The binder covered a surface of mitochondrial glutaredoxin-2 formed by helices and loops, where a cysteine, a proline and a tyrosine lie among charged and polar side chains. The binder was an antibody Fv, numbered here sequentially along each chain. All structures and binding outcomes below came from computational prediction, and none was measured.

Target sequence: MALNSSLSAADHIQKLIHDYPVVIFSKSNCPYCNKAKKILSKYTLDNKYYVLELNQLSNTDEYQTELQKLTNDRTVPRIFIDGKCIGDEEDLENLEKTGDLKKQLEAIKDL

Starting design: VH: QITLKESGPTLVKPTQTLTLTCTFSGFSSFSSDMGVSWIRQPPGKALEWLASILYDGKKYNNPSLKSRLTVTKDTSKNQVVLTMTNMDPVDTATYYCARGFDDSKSRGLFVVWGQGTLVTVSS VL: DIQMTQSPSSLSTSVGDRVTITCRASQGISDRLAWYQQKPGKAPKLLIYAASFLQSGVASRFSGSGSGTDFTFTISSLQPEDVATYFCQQYKSPPYTFGQGTKLEIK

Structure prediction before any mutation:
Amino acid sequence: MALNSSLSAADHIQKLIHDYPVVIFSKSNCPYCNKAKKILSKYTLDNKYYVLELNQLSNTDEYQTELQKLTNDRTVPRIFIDGKCIGDEEDLENLEKTGDLKKQLEAIKDL
Amino acid sequence: QITLKESGPTLVKPTQTLTLTCTFSGFSSFSSDMGVSWIRQPPGKALEWLASILYDGKKYNNPSLKSRLTVTKDTSKNQVVLTMTNMDPVDTATYYCARGFDDSKSRGLFVVWGQGTLVTVSS
Amino acid sequence: DIQMTQSPSSLSTSVGDRVTITCRASQGISDRLAWYQQKPGKAPKLLIYAASFLQSGVASRFSGSGSGTDFTFTISSLQPEDVATYFCQQYKSPPYTFGQGTKLEIK
């Protein structure tokens, strides 16, 4: 079954947040999206980290509409850790400043 | 990468209407993550934001100039147009267009600028 | 409207010196502050966004810090090509407003 080519935006979002411990829904030239990626780059996440660049899709608005339904916020970056929305770049930075981001990312078990 | 270029008259008389065009290239069309803004700078003075237009057509004008400004877009021509009515010598400035983004956090961040065009208002 | 107050208005110093410019917002803007460089006869160039994040292609001698209302821009070691006017700008809310600028010169 060719799931990725036929998935709705809603199904694709759900698949990503369940398959990857860390997911960012992003736009490639967005300054705050790039700030979020830079914060995460301090950690070795390898295949535990997925970035979906919404502006490179033909149906960007559909994804943002589904993110609005799921998280009450359609804006990018939308960041998920362990399937839970942690918010945007400001929320990520706050977790980093308190040390909570490190704790959450180190708790991801995949060996 | 996107480039922007301002075009229009360099000399206008008081009370006339100024029309400036921002032409952008490096994309095939006005994209979903794009906002275009107009900013001016009187000689030797601070920059002043004038207006922005987003991909979806939403417009934001500086309240101090609101009744004088119109911003429109023509995506088929990759152009954004600023119209400013009732020009006065105090409006003499270099006028820039700049690329920003349409999201609320980055909207007022001006990442790519045109070279600017000096507009002189005198009799 | 959010007023941006920049200090000093001008600065003359030597190549290799550390340069510090400050910017104060009249109300909280979180990290929504940018720094621009403008050389004579040229358009502004974005150097720093989100108070402390270097724009792609900008030299590492430029840095920024601060949050809320008080912000600092630093050139760690002044180079001849850094002669310019520097502006802070808030982008928290419209109308988006700029500082008056700091004209940087070499002695």

On the target, the site comprised helical residues P31, Y32, N34, K35, K38, N55, T60, D61, Q64, E90 and E93, and loop residues K27, N29, C30, R74, T75, V76 and D88. Each step mutated the best design so far, called the template, and was compared with it. The first template, the starting design, could not be placed reliably on the target.

## Step 1: heavy-chain F101

Following heavy-chain F101->W, the complex showed essentially unchanged predicted binding. The tryptophan, in CDR-H3, was modelled against target N29, C30 and P31. An aromatic ring suits the nonpolar surfaces of cysteine and proline, but the larger ring brought no clear advantage, and F101 stayed.

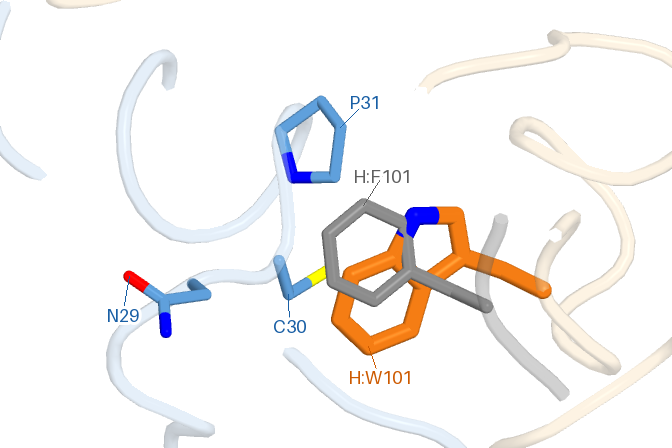
Heavy-chain F101->W beside target N29, C30 and P31, with the old side chain gray, the new one orange and target residues blue. In every panel, a dashed line is a polar contact in that particular model; some don't hold up in repeat predictions, and the text doesn't count them.

## Step 2: light-chain F53

The light-chain F53->Q mutation did not appreciably alter predicted affinity. It exchanged an aromatic ring in CDR-L2 for a polar amide, but neither version had a dependable pose to interpret. The template was retained.

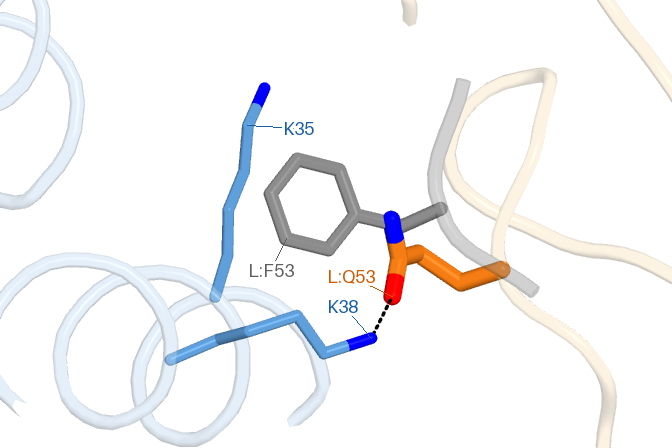
Light-chain F53->Q with target K35 and K38.

## Step 3: heavy-chain D102 and K105, light-chain D31

For heavy-chain D102->T/heavy-chain K105->P/light-chain D31->Y, the computed verdict was a loss. These mutations removed charges from CDR-H3 and CDR-L1 and added a backbone-restricting proline. Placement remained uncertain, no single mutation could be blamed, and the set was discarded.

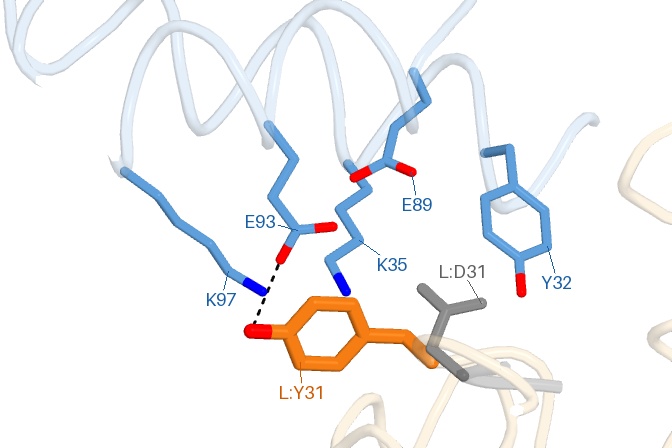
Light-chain D31->Y with target Y32, K35, E89, E93 and K97.

## Step 4: heavy-chain S106

After heavy-chain S106->R, the complex showed impaired predicted binding. A small CDR-H3 side chain became long and positively charged, but there were no trustworthy contacts to explain the decline. Serine was kept.

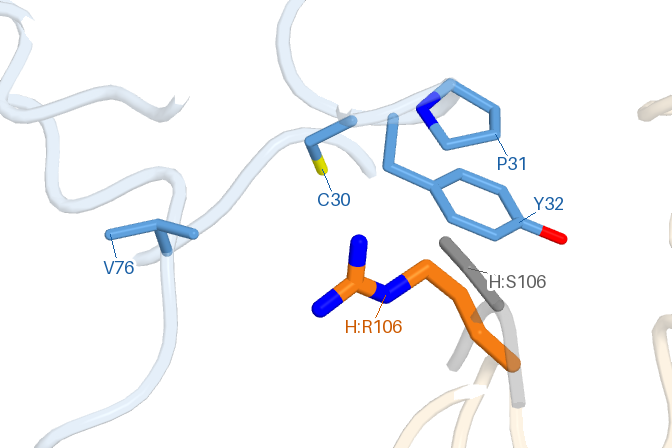
Heavy-chain S106->R with target C30, P31, Y32 and V76.

## Step 5: heavy-chain S106

The heavy-chain S106->F mutation decreased predicted affinity and was dropped. Since both arginine and phenylalanine fared worse than serine, the position may have had little room for bulk, although no reliable pose supported that inference.

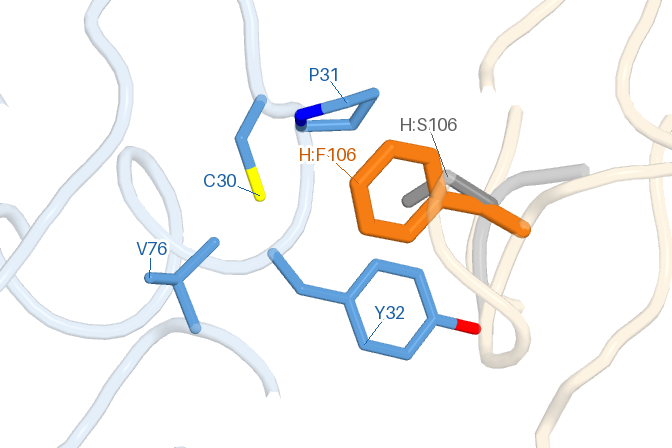
Heavy-chain S106->F with target C30, P31, Y32 and V76.

## Step 6: light-chain D31

Light-chain D31->L was evaluated as a predicted loss. Leucine replaced a CDR-L1 carboxylate with a hydrophobic group of similar shape. The binder's orientation stayed unresolved, leaving the cause unknown, and aspartate remained.

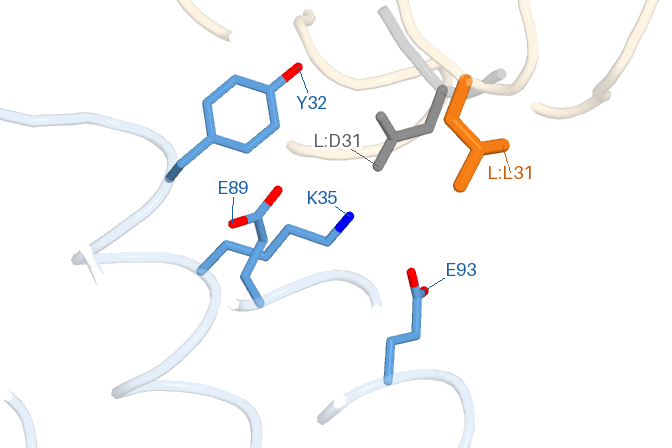
Light-chain D31->L with target Y32, K35, E89 and E93.

## Step 7: heavy-chain D102

Following heavy-chain D102->S, modelled binding was impaired. The mutation shortened and neutralized an acidic CDR-H3 side chain, but neither model was certain enough to show why that mattered. It was not adopted.

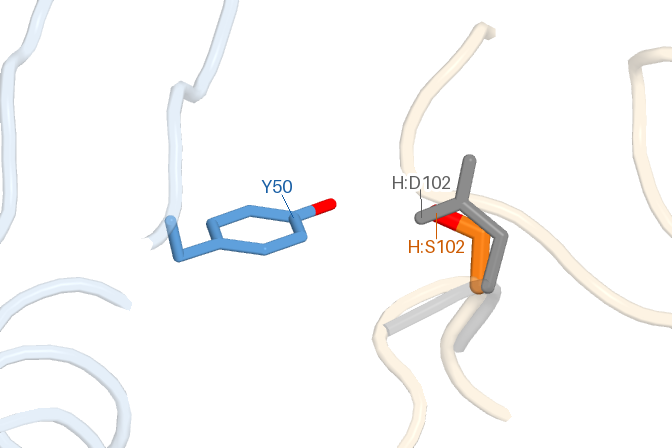
Heavy-chain D102->S with target Y50, the old binder overlaid on the new pose.

## Step 8: heavy-chain K105

The heavy-chain K105->I mutation increased predicted affinity. The binder now adopted a credible pose, with this CDR-H3 isoleucine resting against target Y32, E89 and E90. Its branched hydrocarbon probably suited the tyrosine ring and the methylene groups of the glutamates. This design became the template.

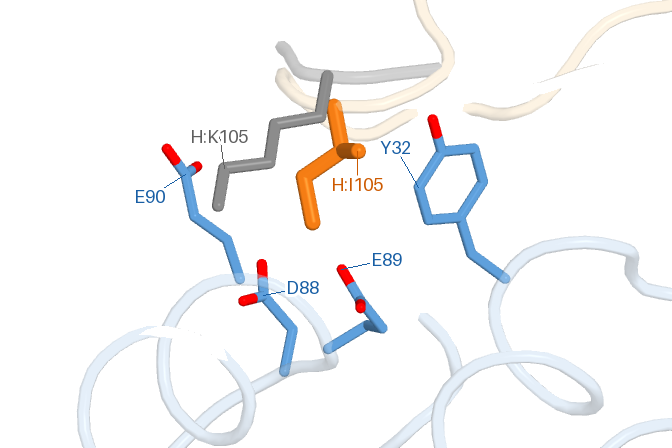
Heavy-chain K105->I with target Y32, D88, E89 and E90, the old binder overlaid on the new pose.

## Step 9: heavy-chain R99

For heavy-chain R99->Q, the predicted verdict was a gain. Both side chains, at the base of CDR-H3, only grazed target N29, so the contacts did not explain the improvement. A smaller, neutral amide may have been easier to accommodate there. Q99 was carried forward alongside I105.

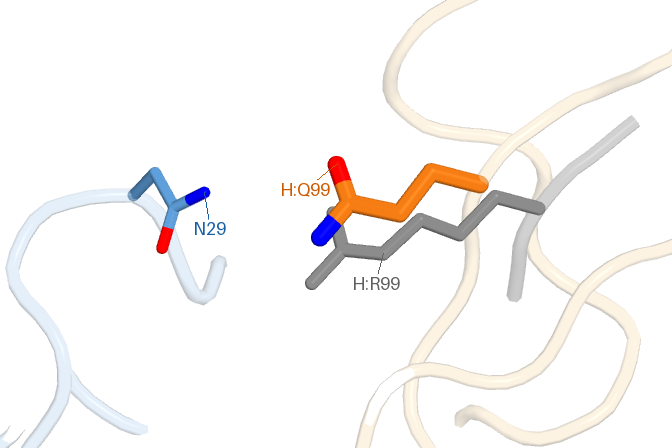
Heavy-chain R99->Q with target N29.

## Step 10: heavy-chain S32

With heavy-chain S32->D, predicted binding stayed about the same. The CDR-H1 serine had lain against target R74 and hydrogen-bonded to it, whereas aspartate merely brushed target K27, T60 and Q64. Elsewhere, heavy-chain D103 came near the similarly charged target D88. These apparently unfavorable shifts carried no evident cost, but the template kept S32.

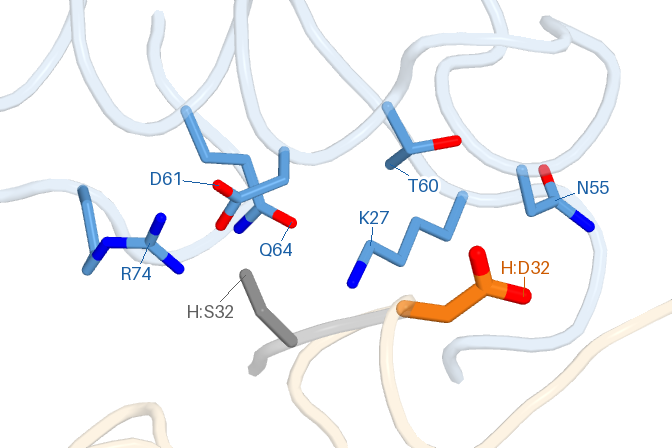
Heavy-chain S32->D with target K27, T60, Q64 and R74.

## Step 11: heavy-chain I105

The heavy-chain I105->K reversion decreased predicted affinity. Lysine preserved the isoleucine's contacts with target Y32 and E90 and added a salt bridge to target E89. That ion pair may not have repaid the cost of desolvating and immobilizing a flexible, charged side chain. The result agreed with step 8, and I105 stayed.

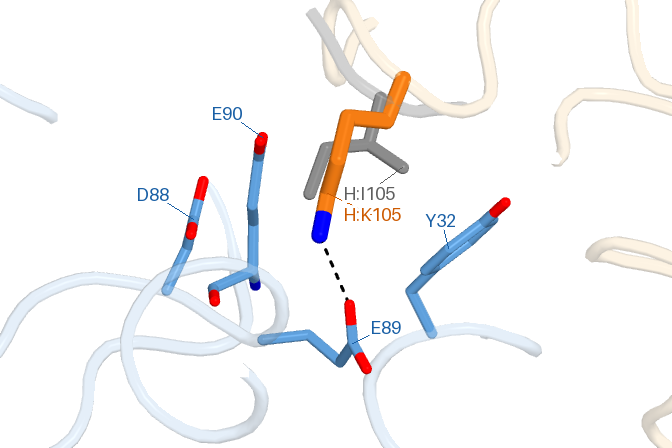
Heavy-chain I105->K with target Y32, D88, E89 and E90.

## Step 12: heavy-chain D33

Heavy-chain D33->H was computed to be a large loss. In the template, this CDR-H1 aspartate lay against target K27 and formed a salt bridge with it; with histidine, the binder no longer had a reliable pose. A bulkier, mostly neutral ring presumably could not replace the carboxylate as the lysine's partner. The mutation was rejected.

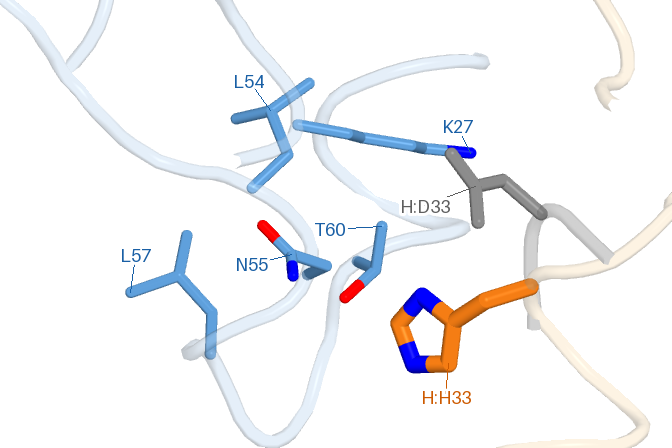
Heavy-chain D33->H with target K27, N55 and T60, the old binder overlaid on the new pose.

## Step 13: light-chain A50

Following light-chain A50->T, the complex showed severely impaired predicted binding. The CDR-L2 alanine had sat against target K35, and the threonine variant could not be positioned with confidence. The space may have admitted a methyl group but not a branched, polar side chain. Alanine was retained.

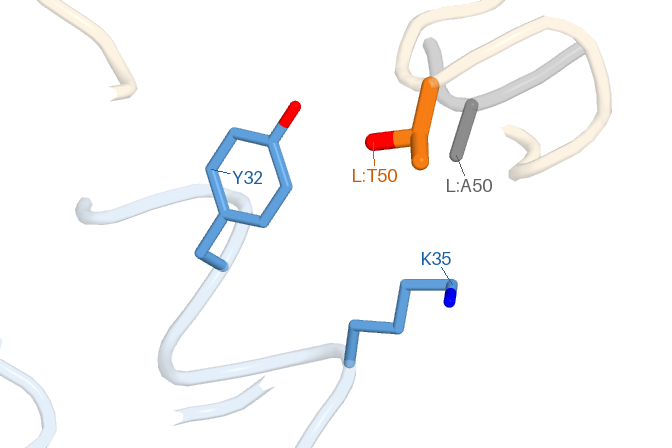
Light-chain A50->T with target Y32 and K35.

## Step 14: heavy-chain S31, light-chain Y49 and S52

Together, heavy-chain S31->N/light-chain Y49->V/light-chain S52->D increased predicted affinity. In CDR-H1, S31 had hydrogen-bonded to target K27, while asparagine made only glancing contact with target N55 and T60. Light-chain Y49, a framework residue, had hydrogen-bonded to the backbone of target P31 and leaned on P31, Y32 and K35; valine kept only the packing against P31. Neither residue at light-chain position 52, in CDR-L2, touched the target consistently.

Although the mutated positions lost contacts overall, others gained them. Heavy-chain Q99 formed a hydrogen bond to target N29, heavy-chain F101 reached target K27, and heavy-chain L109 met target Y32. The combination may have let CDR-H3 settle more closely, but no mutation was tested alone. All three were carried forward.

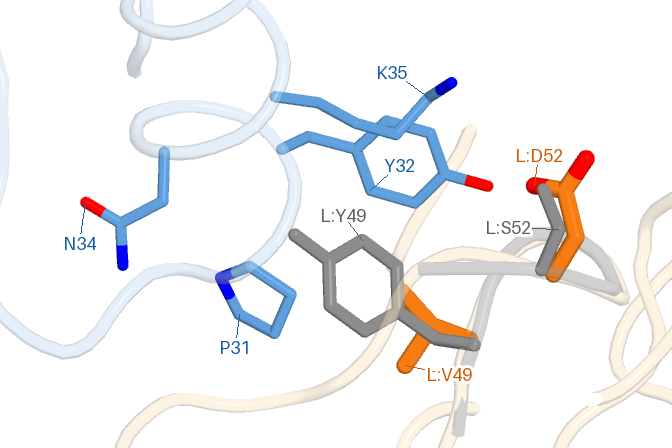
Light-chain Y49->V/S52->D with target P31, Y32, N34 and K35.

## The resulting interface

The design from step 14 was the best overall, with a confidently modelled interface and far better predicted binding than the start. It carried heavy-chain S31->N/R99->Q/K105->I and light-chain Y49->V/S52->D.

Final design: VH: QITLKESGPTLVKPTQTLTLTCTFSGFSSFNSDMGVSWIRQPPGKALEWLASILYDGKKYNNPSLKSRLTVTKDTSKNQVVLTMTNMDPVDTATYYCAQGFDDSISRGLFVVWGQGTLVTVSS VL: DIQMTQSPSSLSTSVGDRVTITCRASQGISDRLAWYQQKPGKAPKLLIVAADFLQSGVASRFSGSGSGTDFTFTISSLQPEDVATYFCQQYKSPPYTFGQGTKLEIK

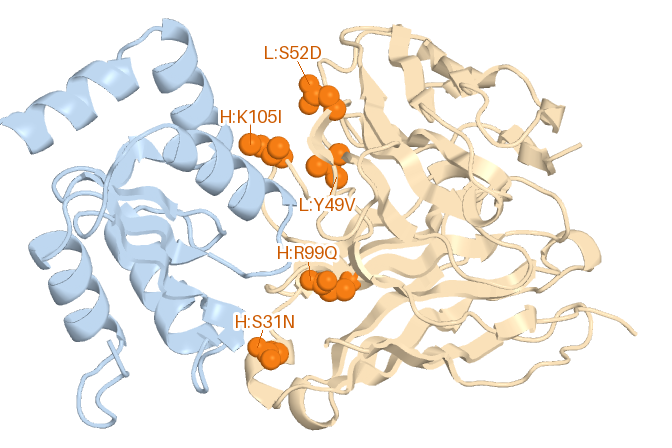
The whole final complex, with the target pale blue, the binder pale orange and side chains that differ from the start as orange spheres.

The predictions favored a largely nonpolar enclosure of target P31 and Y32. Heavy-chain F101, L109 and V111 and light-chain V49 and Q55 surrounded the proline, with F101 also spanning target K27, N29 and C30. Heavy-chain I105, S106 and L109 met the tyrosine, as did light-chain Y91, which also hydrogen-bonded to it. Farther out, light-chain F53 covered target N34, K35 and K38, heavy-chain D103 contacted target T75, and heavy-chain Y55 lay against target R74 while hydrogen-bonding to D61.

On the heavy chain, the models preferred hydrophobic isoleucine at 105, a neutral amide at 99 facing target N29, and aspartate at 33, whose link to target K27 was a backbone hydrogen bond in the final complex. On the light chain, they preferred a small alanine at 50 against target K35. They argued most strongly against histidine at heavy-chain 33 and threonine at light-chain 50, and also against arginine at heavy-chain 99 and lysine at 105, despite the target glutamates near the latter.

More tentatively, because the tests lacked reliable poses, the predictions disfavored bulk at heavy-chain 106, serine at heavy-chain 102 and leucine at light-chain 31, even though light-chain D31 ended up near the like charge of target E93.